# Reading a nanobody interface on a bacterial HMA domain

The starting design is a 126-residue nanobody, modelled against a helix and a neighbouring strand of a bacterial HMA domain-containing protein.

Target sequence: MATVLKVKGMNCQHCVMSVTKALSRLEGIQNIQIDLAEGKLRFNNTKEVSMDQIEKAITDAGYEVISS

Starting design: EVQLVESGGGVVQPGGSLRLSCAASGFIIIESIMHWVRQAPGKGPEWVSSIIGRNNTILYADSVKGRFTISRDNSKNTLYLQMNSLRPEDTALYYCARTEGLDDDGLFDPSSYDYSSQGTLVTVSS

Backbone model:
């Protein structure tokens, strides 16, 4: 089941590795799709990682999750 | 020695589908950034899609998102591009390419990639 988030500040190519590293620390997050033009992040959550953990990982990397 | 060998091109009608394959040897594709690039007649290379690392971080050009799917089979060290809902403007020579390591400078710039396959022609015409 795919999760989609809108993320403010994720608009450059260097954001690709920053977001990848942040989400890779969470066991169960796979198939990360990044849309820099729309600031959208899509991924599979295979181990029911909580949305709080996901949002914290993104904000710790320096980005802001926007309600989508 | 690094080698990239692509296949799967051909002629299809608009709305059709093709699946391209890119078999890699001489390196392990999950340790690199793998790309698909296309070059339409009379145009420069255009980045299409990339897949990065073990978690399959994936990016698509706006012109193909929702229609193309990049994937890989790590057991076969092979990269794929599933192309659906093809349009005449997708007509191009398609090739796969590599950026060694995880450096995302030049990620969308085909001139920065260190190895490329020879290419397979995809023609979309009615």
């Amino acid at each position: 089941m795919a999760t989609v988030l809108k993320v403010k500040g994720m608009n450059c190519q260097h954001c690709v590795m920053s977001v990848t590293k942040a989400l890779s620390r969470l066991e169960g997050i796979q198939n990360i799709q990044i849309d820099l033009a729309e600031g959208k992040l899509r991924f599979n959550n295979t181990k029911e990682v909580s949305m709080d953990q996901i949002e914290k990982a993104i904000t710790d990397a320096g980005y802001e999750v926007i309600s989508s | 020695e690094v080698q990239l060998v692509e296949s799967g091109g051909g002629v299809v009608q608009p709305g059709g589908s093709l699946r391209l394959s890119c078999a890699a040897s001489g390196f392990i594709i999950i340790e690199s950034i793998m790309h698909w690039v296309r070059q339409a007649p009379g145009k420069g290379p255009e980045w299409v899609s990339s897949i990065i690392g073990r978690n399959n971080t994936i990016l698509y050009a706006d012109s193909v998102k929702g229609r193309f799917t990049i994937s890989r089979d790590n057991s076969k060290n092979t990269l794929y591009l599933q192309m659906n809902s093809l349009r005449p403007e997708d007509t191009a020579l398609y090739y796969c390419a590599r950026t060694e390591g995880l450096d995302d400078d030049g990620l969308f710039d085909p001139s920065s990639y260190d190895y490329s396959s020879q290419g397979t022609l995809v023609t979309v015409s009615s």

Numbering runs sequentially along each chain, without an antibody scheme. Binder Asn55, Asn56 and Ile58 form backbone hydrogen bonds along target Asn31 to Ile34, while binder Thr57 sits between helix and strand. Further along the binder, Leu102, Asp104, Leu107 and Phe108 cover the target helix from Gln13 to Met17.

Every structure and every effect on binding here is a computed prediction, not a measurement. Each design is made from, and compared with, the best so far, called the reference.

## L59E + D104Y

After L59E + D104Y, how well does the nanobody bind?

Prediction: Probably far less well than before. In the reference, Leu59 rests against target Val16 and Ile34, and Asp104 hydrogen-bonds to target Gln13, His14 and Met17. The new design has no reliable pose. Placing a charge on a hydrophobic patch could be costly, as could disturbing those bonds.

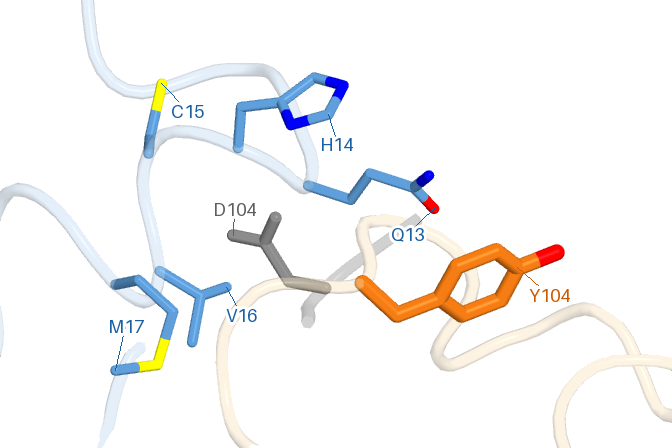
D104Y is overlaid on the earlier pose near target Gln13 to Met17, with the old side chain gray, the new orange and target residues blue. Only one of the repeated predictions is pictured each time, with dashes for its possible hydrogen bonds; the text follows the consensus of the predictions, so the two can differ.

## T57V + L102D

Would T57V + L102D make the binder better?

Prediction: Probably, yes, and this becomes the reference. Val57 gives up threonine's hydrogen bond to target Thr20 but still nestles against Thr20, Ile32 and Ile34. Asp102 keeps contact with target Met17 and adds a salt bridge to Lys21, while binder Asn55 loses its bond to target Ser24. The gain may reflect a better hydrophobic match, the charge pair, or both.

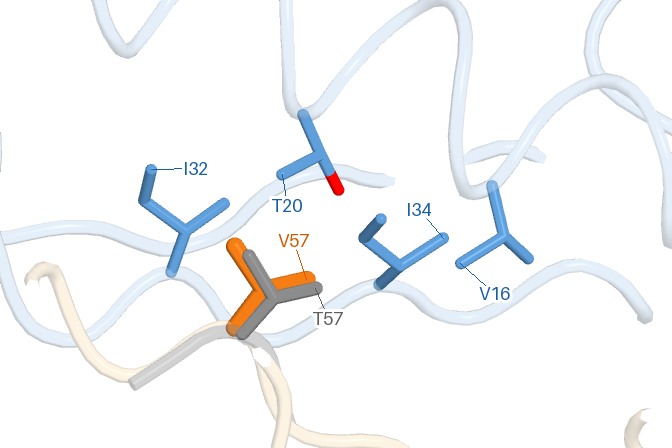
T57V is shown among target Val16, Thr20, Ile32 and Ile34.

## I52Y + V57L

How is binding affected by I52Y + V57L?

Prediction: Very negatively. Ile52 touches target Met17 in the reference, and Val57 fits between helix and strand. Both replacements are larger and may crowd the interface, although the design cannot be placed with enough confidence to tell.

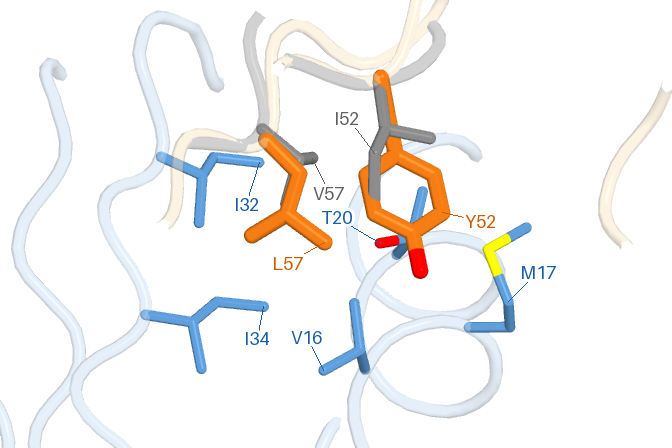
I52Y and V57L are overlaid on the earlier pose beside target Met17, Thr20, Ile32 and Ile34.

## N56W + V57M + F108S

Does binding survive N56W + V57M + F108S intact?

Prediction: No, it weakens sharply, and no dependable pose emerges. In the reference, Asn56 hydrogen-bonds to target Asn31, and Phe108 lies against target Gln13 and Leu36. Tryptophan and methionine add bulk beside the strand while serine removes an aromatic surface, so any of the three could be responsible.

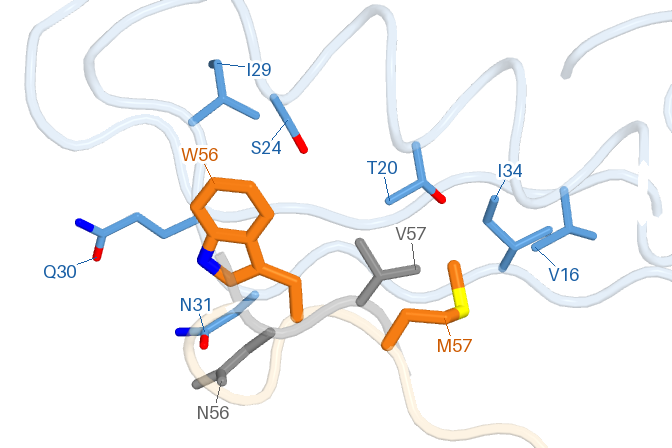
N56W and V57M appear with target Thr20, Asn31 and Ile34.

## V57H + I58L + G106K

Does binding rise after V57H + I58L + G106K?

Prediction: No, it falls steeply, leaving the pose uncertain. Reference Ile58 holds the target strand through backbone atoms, which leucine also offers, and Gly106 only grazes target Gln13. A larger, polar histidine in valine's niche is one suspect; losing glycine's flexibility is another.

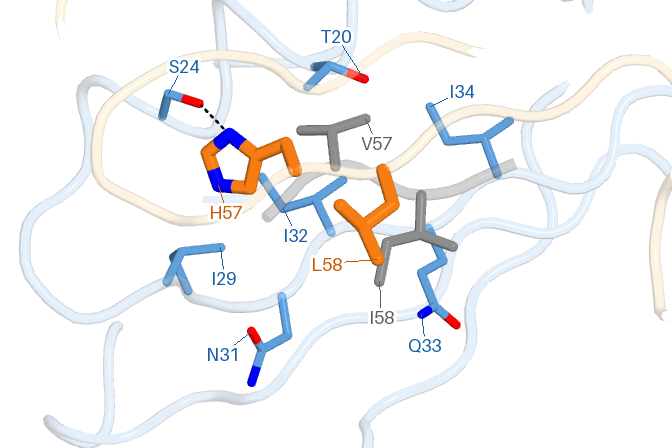
V57H and I58L are drawn beside target Thr20 and Asn31 to Ile34.

## D104Y + L107D

With D104Y + L107D, how well does the nanobody bind?

Prediction: Probably much less well, with no trustworthy placement. Reference Asp104 sits against target His14 and Met17, and Leu107 covers target Val16. Tyrosine removes a compact acid near the start of the helix, where negative charge is often welcome, and aspartate seems a poor partner for valine.

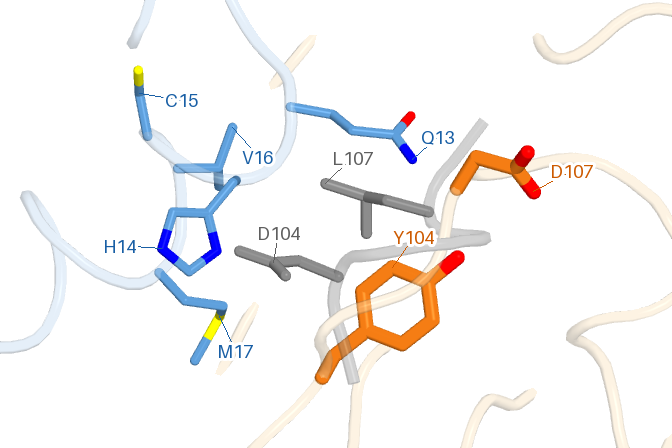
D104Y and L107D are overlaid on the earlier pose along target Gln13 to Met17.

## L59I + F108Y

Would L59I + F108Y improve the binder?

Prediction: Probably not; it looks far worse. Reference Leu59 touches target Val16, Ile34 and Leu36, and Phe108 shares that last contact. One substitution moves a branch and the other adds a hydroxyl, yet no reliable pose remains. The old contacts do not explain so large a drop.

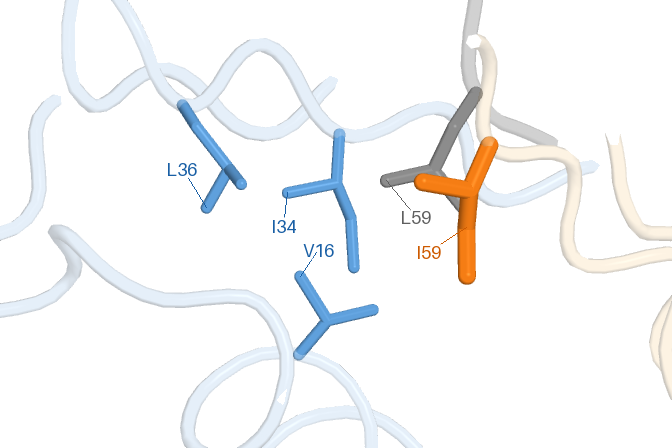
L59I is shown with target Val16, Ile34 and Leu36.

## I52L + I58L

What does I52L + I58L do to binding?

Prediction: It helps, and both substitutions enter the reference. Leu52 keeps the contact with target Met17 and also reaches Val16. Leu58 preserves the backbone bonds to target Ile32 and Ile34 and now leans on Gln33. Although binder Leu59 loses touch with target Leu36, branching further from the backbone may let the two new side chains fit better.

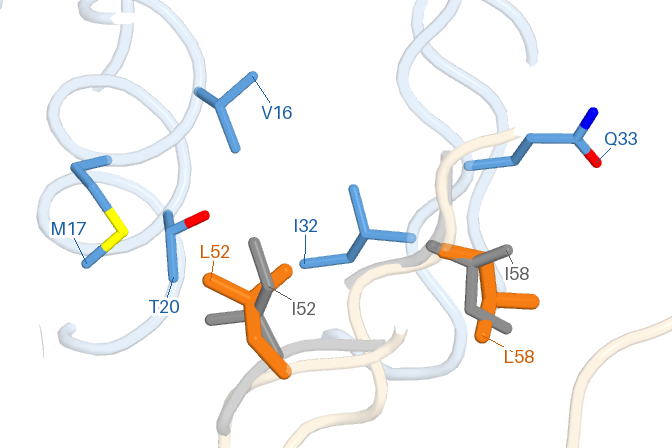
I52L and I58L appear with target Val16, Met17, Ile32 and Gln33.

## R54Q + D104R + G106Y

Does binding come through R54Q + D104R + G106Y intact?

Prediction: No, it weakens greatly. Gln54, like the arginine before it, only brushes target Gln30. Arg104 has no stable contact, whereas aspartate hydrogen-bonds to target Gln13 and His14. Binder Tyr106 and Leu107 gain backbone hydrogen bonds to target Gln13, apparently without compensating. Losing Asp104 is the likeliest cause, though it is not tested alone.

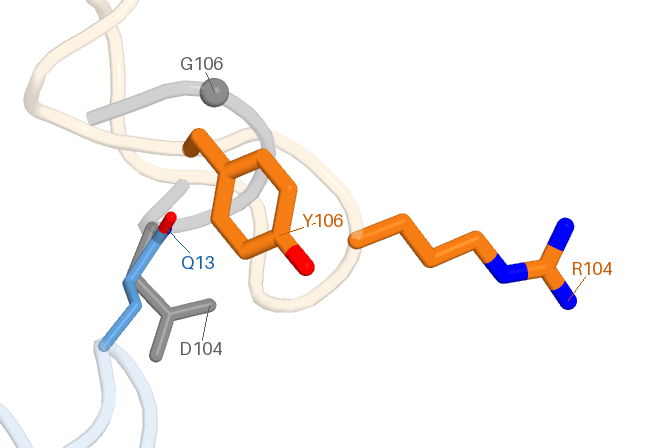
D104R and G106Y are shown near target Gln13, with the old binder laid onto the new pose.

## D104G + F108R

Is there a rise in binding after D104G + F108R?

Prediction: No, there is a large fall, and the pose is unresolved. Glycine removes the side chain that bonds to target His14, and arginine brings charge to where phenylalanine meets target Leu36. Either could loosen this binder loop's hold.

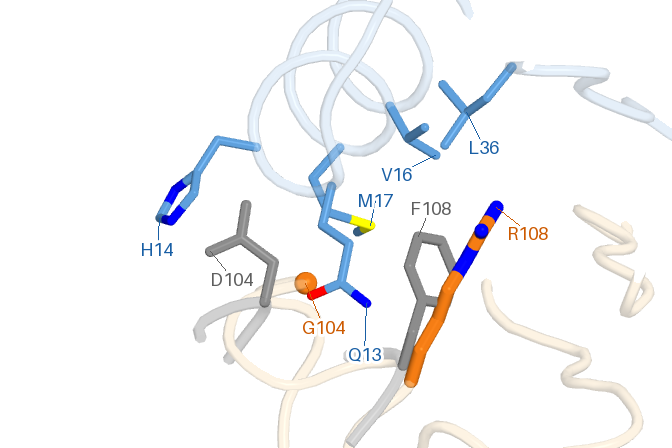
D104G and F108R are drawn with target Gln13, His14, Met17 and Leu36.

## N56Q + F108T

After N56Q + F108T, how well does the design bind?

Prediction: Probably far less well, with no convincing pose. Glutamine keeps the amide but carries it one carbon further out, perhaps spoiling the bond to target Asn31. Threonine is probably too small to span target Gln13 and Leu36 as phenylalanine does.

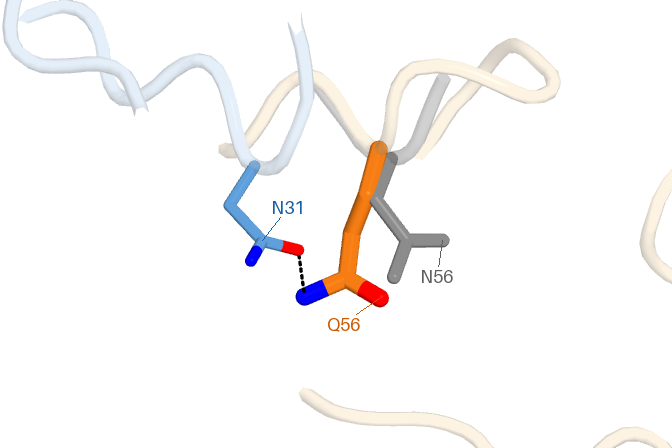
N56Q is shown beside target Asn31.

## L58M + D105S

Would L58M + D105S make a better binder?

Prediction: Probably not; it looks about the same, so the reference stays. Met58 keeps both backbone bonds and trades contact with target Gln33 for Asn31. Ser105 makes a backbone hydrogen bond to target Gln13, which Asp105 hardly reaches. Binder Asn55 and Asp104 also gain contacts, to no evident benefit. Both substituted positions seem tolerant.

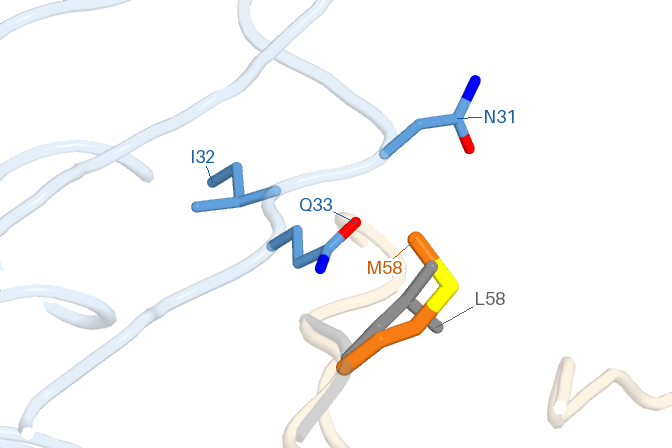
L58M appears alongside target Asn31, Ile32 and Gln33.

## I29L + L58M + L59I

How does binding respond to I29L + L58M + L59I?

Prediction: Positively, and all three are carried forward. Binder position 29 has no lasting target contact before or after. Met58 again shifts to target Asn31, and Ile59 meets target Leu36 in place of Val16 and Ile34. Binder Asn55 leaves target Gln30, settles against Ser24 and Ile32, and bonds to the Thr20 backbone.

A small resettling of the interface may explain the gain. Since L59I is acceptable here, suspicion for the earlier L59I + F108Y loss moves toward the tyrosine, although the surrounding sequence differs.

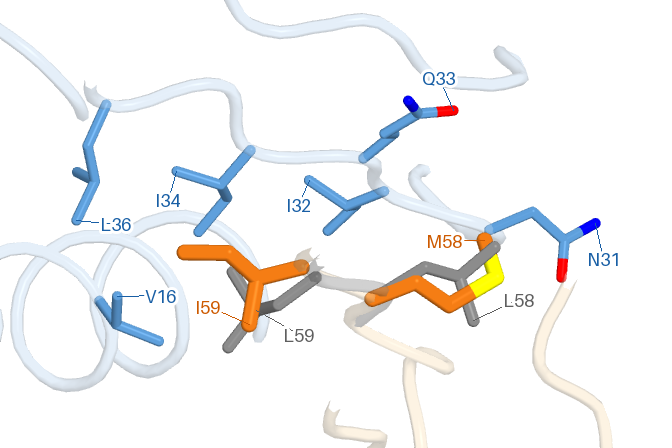
L58M and L59I are shown with target Val16, Asn31, Gln33, Ile34 and Leu36.

## N56I + D102W + G106S

Does binding withstand N56I + D102W + G106S?

Prediction: No, it weakens severely, and the binder cannot be placed reliably. Isoleucine lacks the amide that bonds to target Asn31, tryptophan adds bulk beside target Met17, and serine may restrict the binder loop near target Gln13. Their effects cannot be separated.

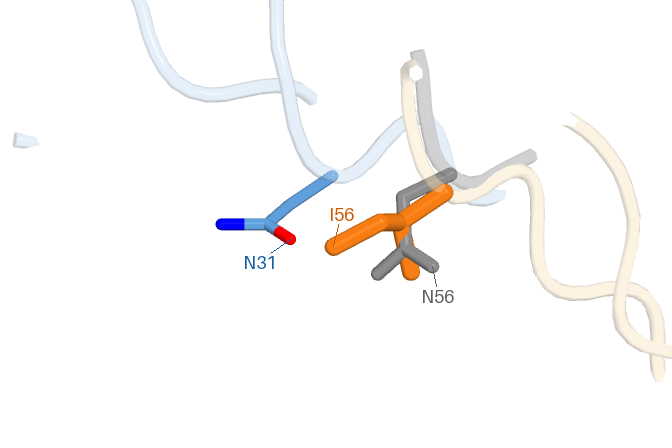
N56I is drawn next to target Asn31.

## N55I + N56T

Does binding increase with N55I + N56T?

Prediction: No, it stays roughly flat, and the reference is kept. Ile55 loses the bond to target Thr20 but adds packing against Leu23 and Gln30. Thr56 loses the side-chain bond to target Asn31, yet pairs its backbone with both Asn31 and Ile32. Binder Leu107 also reaches target Gln13. Gains and losses seem to cancel, so neither asparagine looks indispensable.

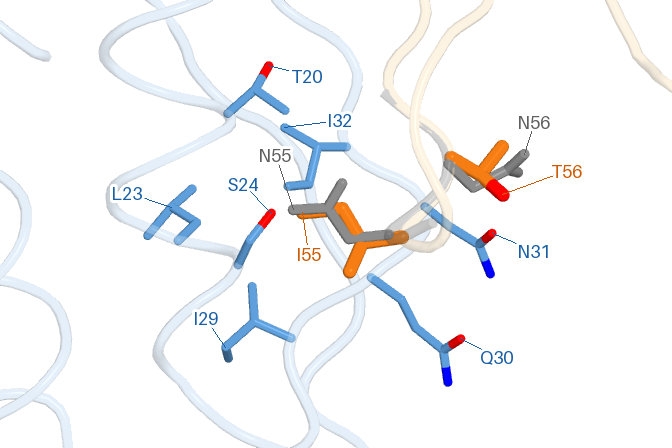
N55I and N56T appear among target Thr20, Leu23, Ser24, Asn31 and Ile32.

## M58I + L107D + S112K

Given M58I + L107D + S112K, how well does the nanobody bind?

Prediction: Probably much less well, without a credible pose. Reference Met58 pairs with the target strand, as isoleucine does in the starting design, and Ser112 makes no consistent contact. That points tentatively to L107D, which again replaces the hydrophobic partner of target Val16 with a charge.

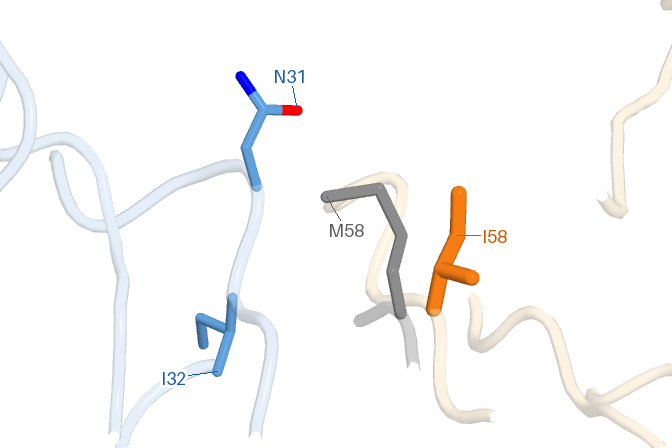
M58I is shown beside target Asn31 and Ile32.

## What this target wants from a binder

The best design overall carries I29L + I52L + T57V + I58M + L59I + L102D. It is predicted to bind far better than the start, with moderate confidence in its modelled interface.

Final design: EVQLVESGGGVVQPGGSLRLSCAASGFILIESIMHWVRQAPGKGPEWVSSILGRNNVMIYADSVKGRFTISRDNSKNTLYLQMNSLRPEDTALYYCARTEGDDDDGLFDPSSYDYSSQGTLVTVSS

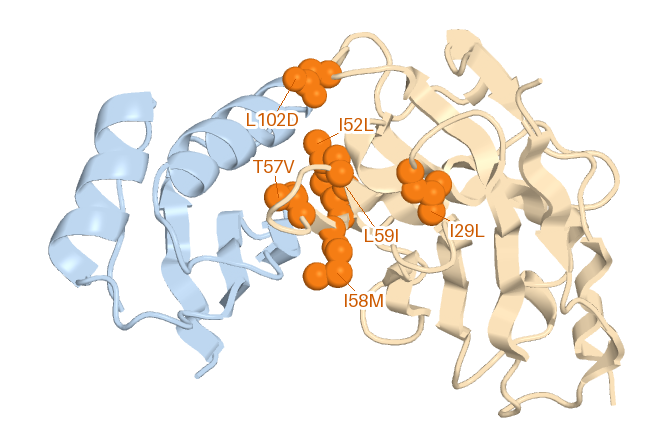
The final complex has the target in pale blue and the binder in pale orange, with side chains that differ from the start as orange spheres.

The predictions favor backbone pairing of binder positions 55, 56 and 58 with target Asn31 to Ile34. Side chains there have some freedom: 58 accepts isoleucine, leucine or methionine, and the two asparagines can give way together to isoleucine and threonine. Position 57 seems to need a small, branched residue such as valine, since every design with something larger fares badly.

They also favor hydrophobic cover, with Leu52 and Leu107 on target Val16, and Ile59 and Phe108 on target Leu36. Polar support comes from binder Asp104 at target Gln13 and His14, and from binder Lys65, which forms salt bridges with target Asp35 and Glu38. Binder Asp102 stays against target Met17, though its salt bridge is absent from the final model.

The predictions argue against replacing binder Asp104 or Phe108, enlarging Val57, or putting an acid at 107. Each of those changes comes with other substitutions, so these cautions are inferences from recurring patterns.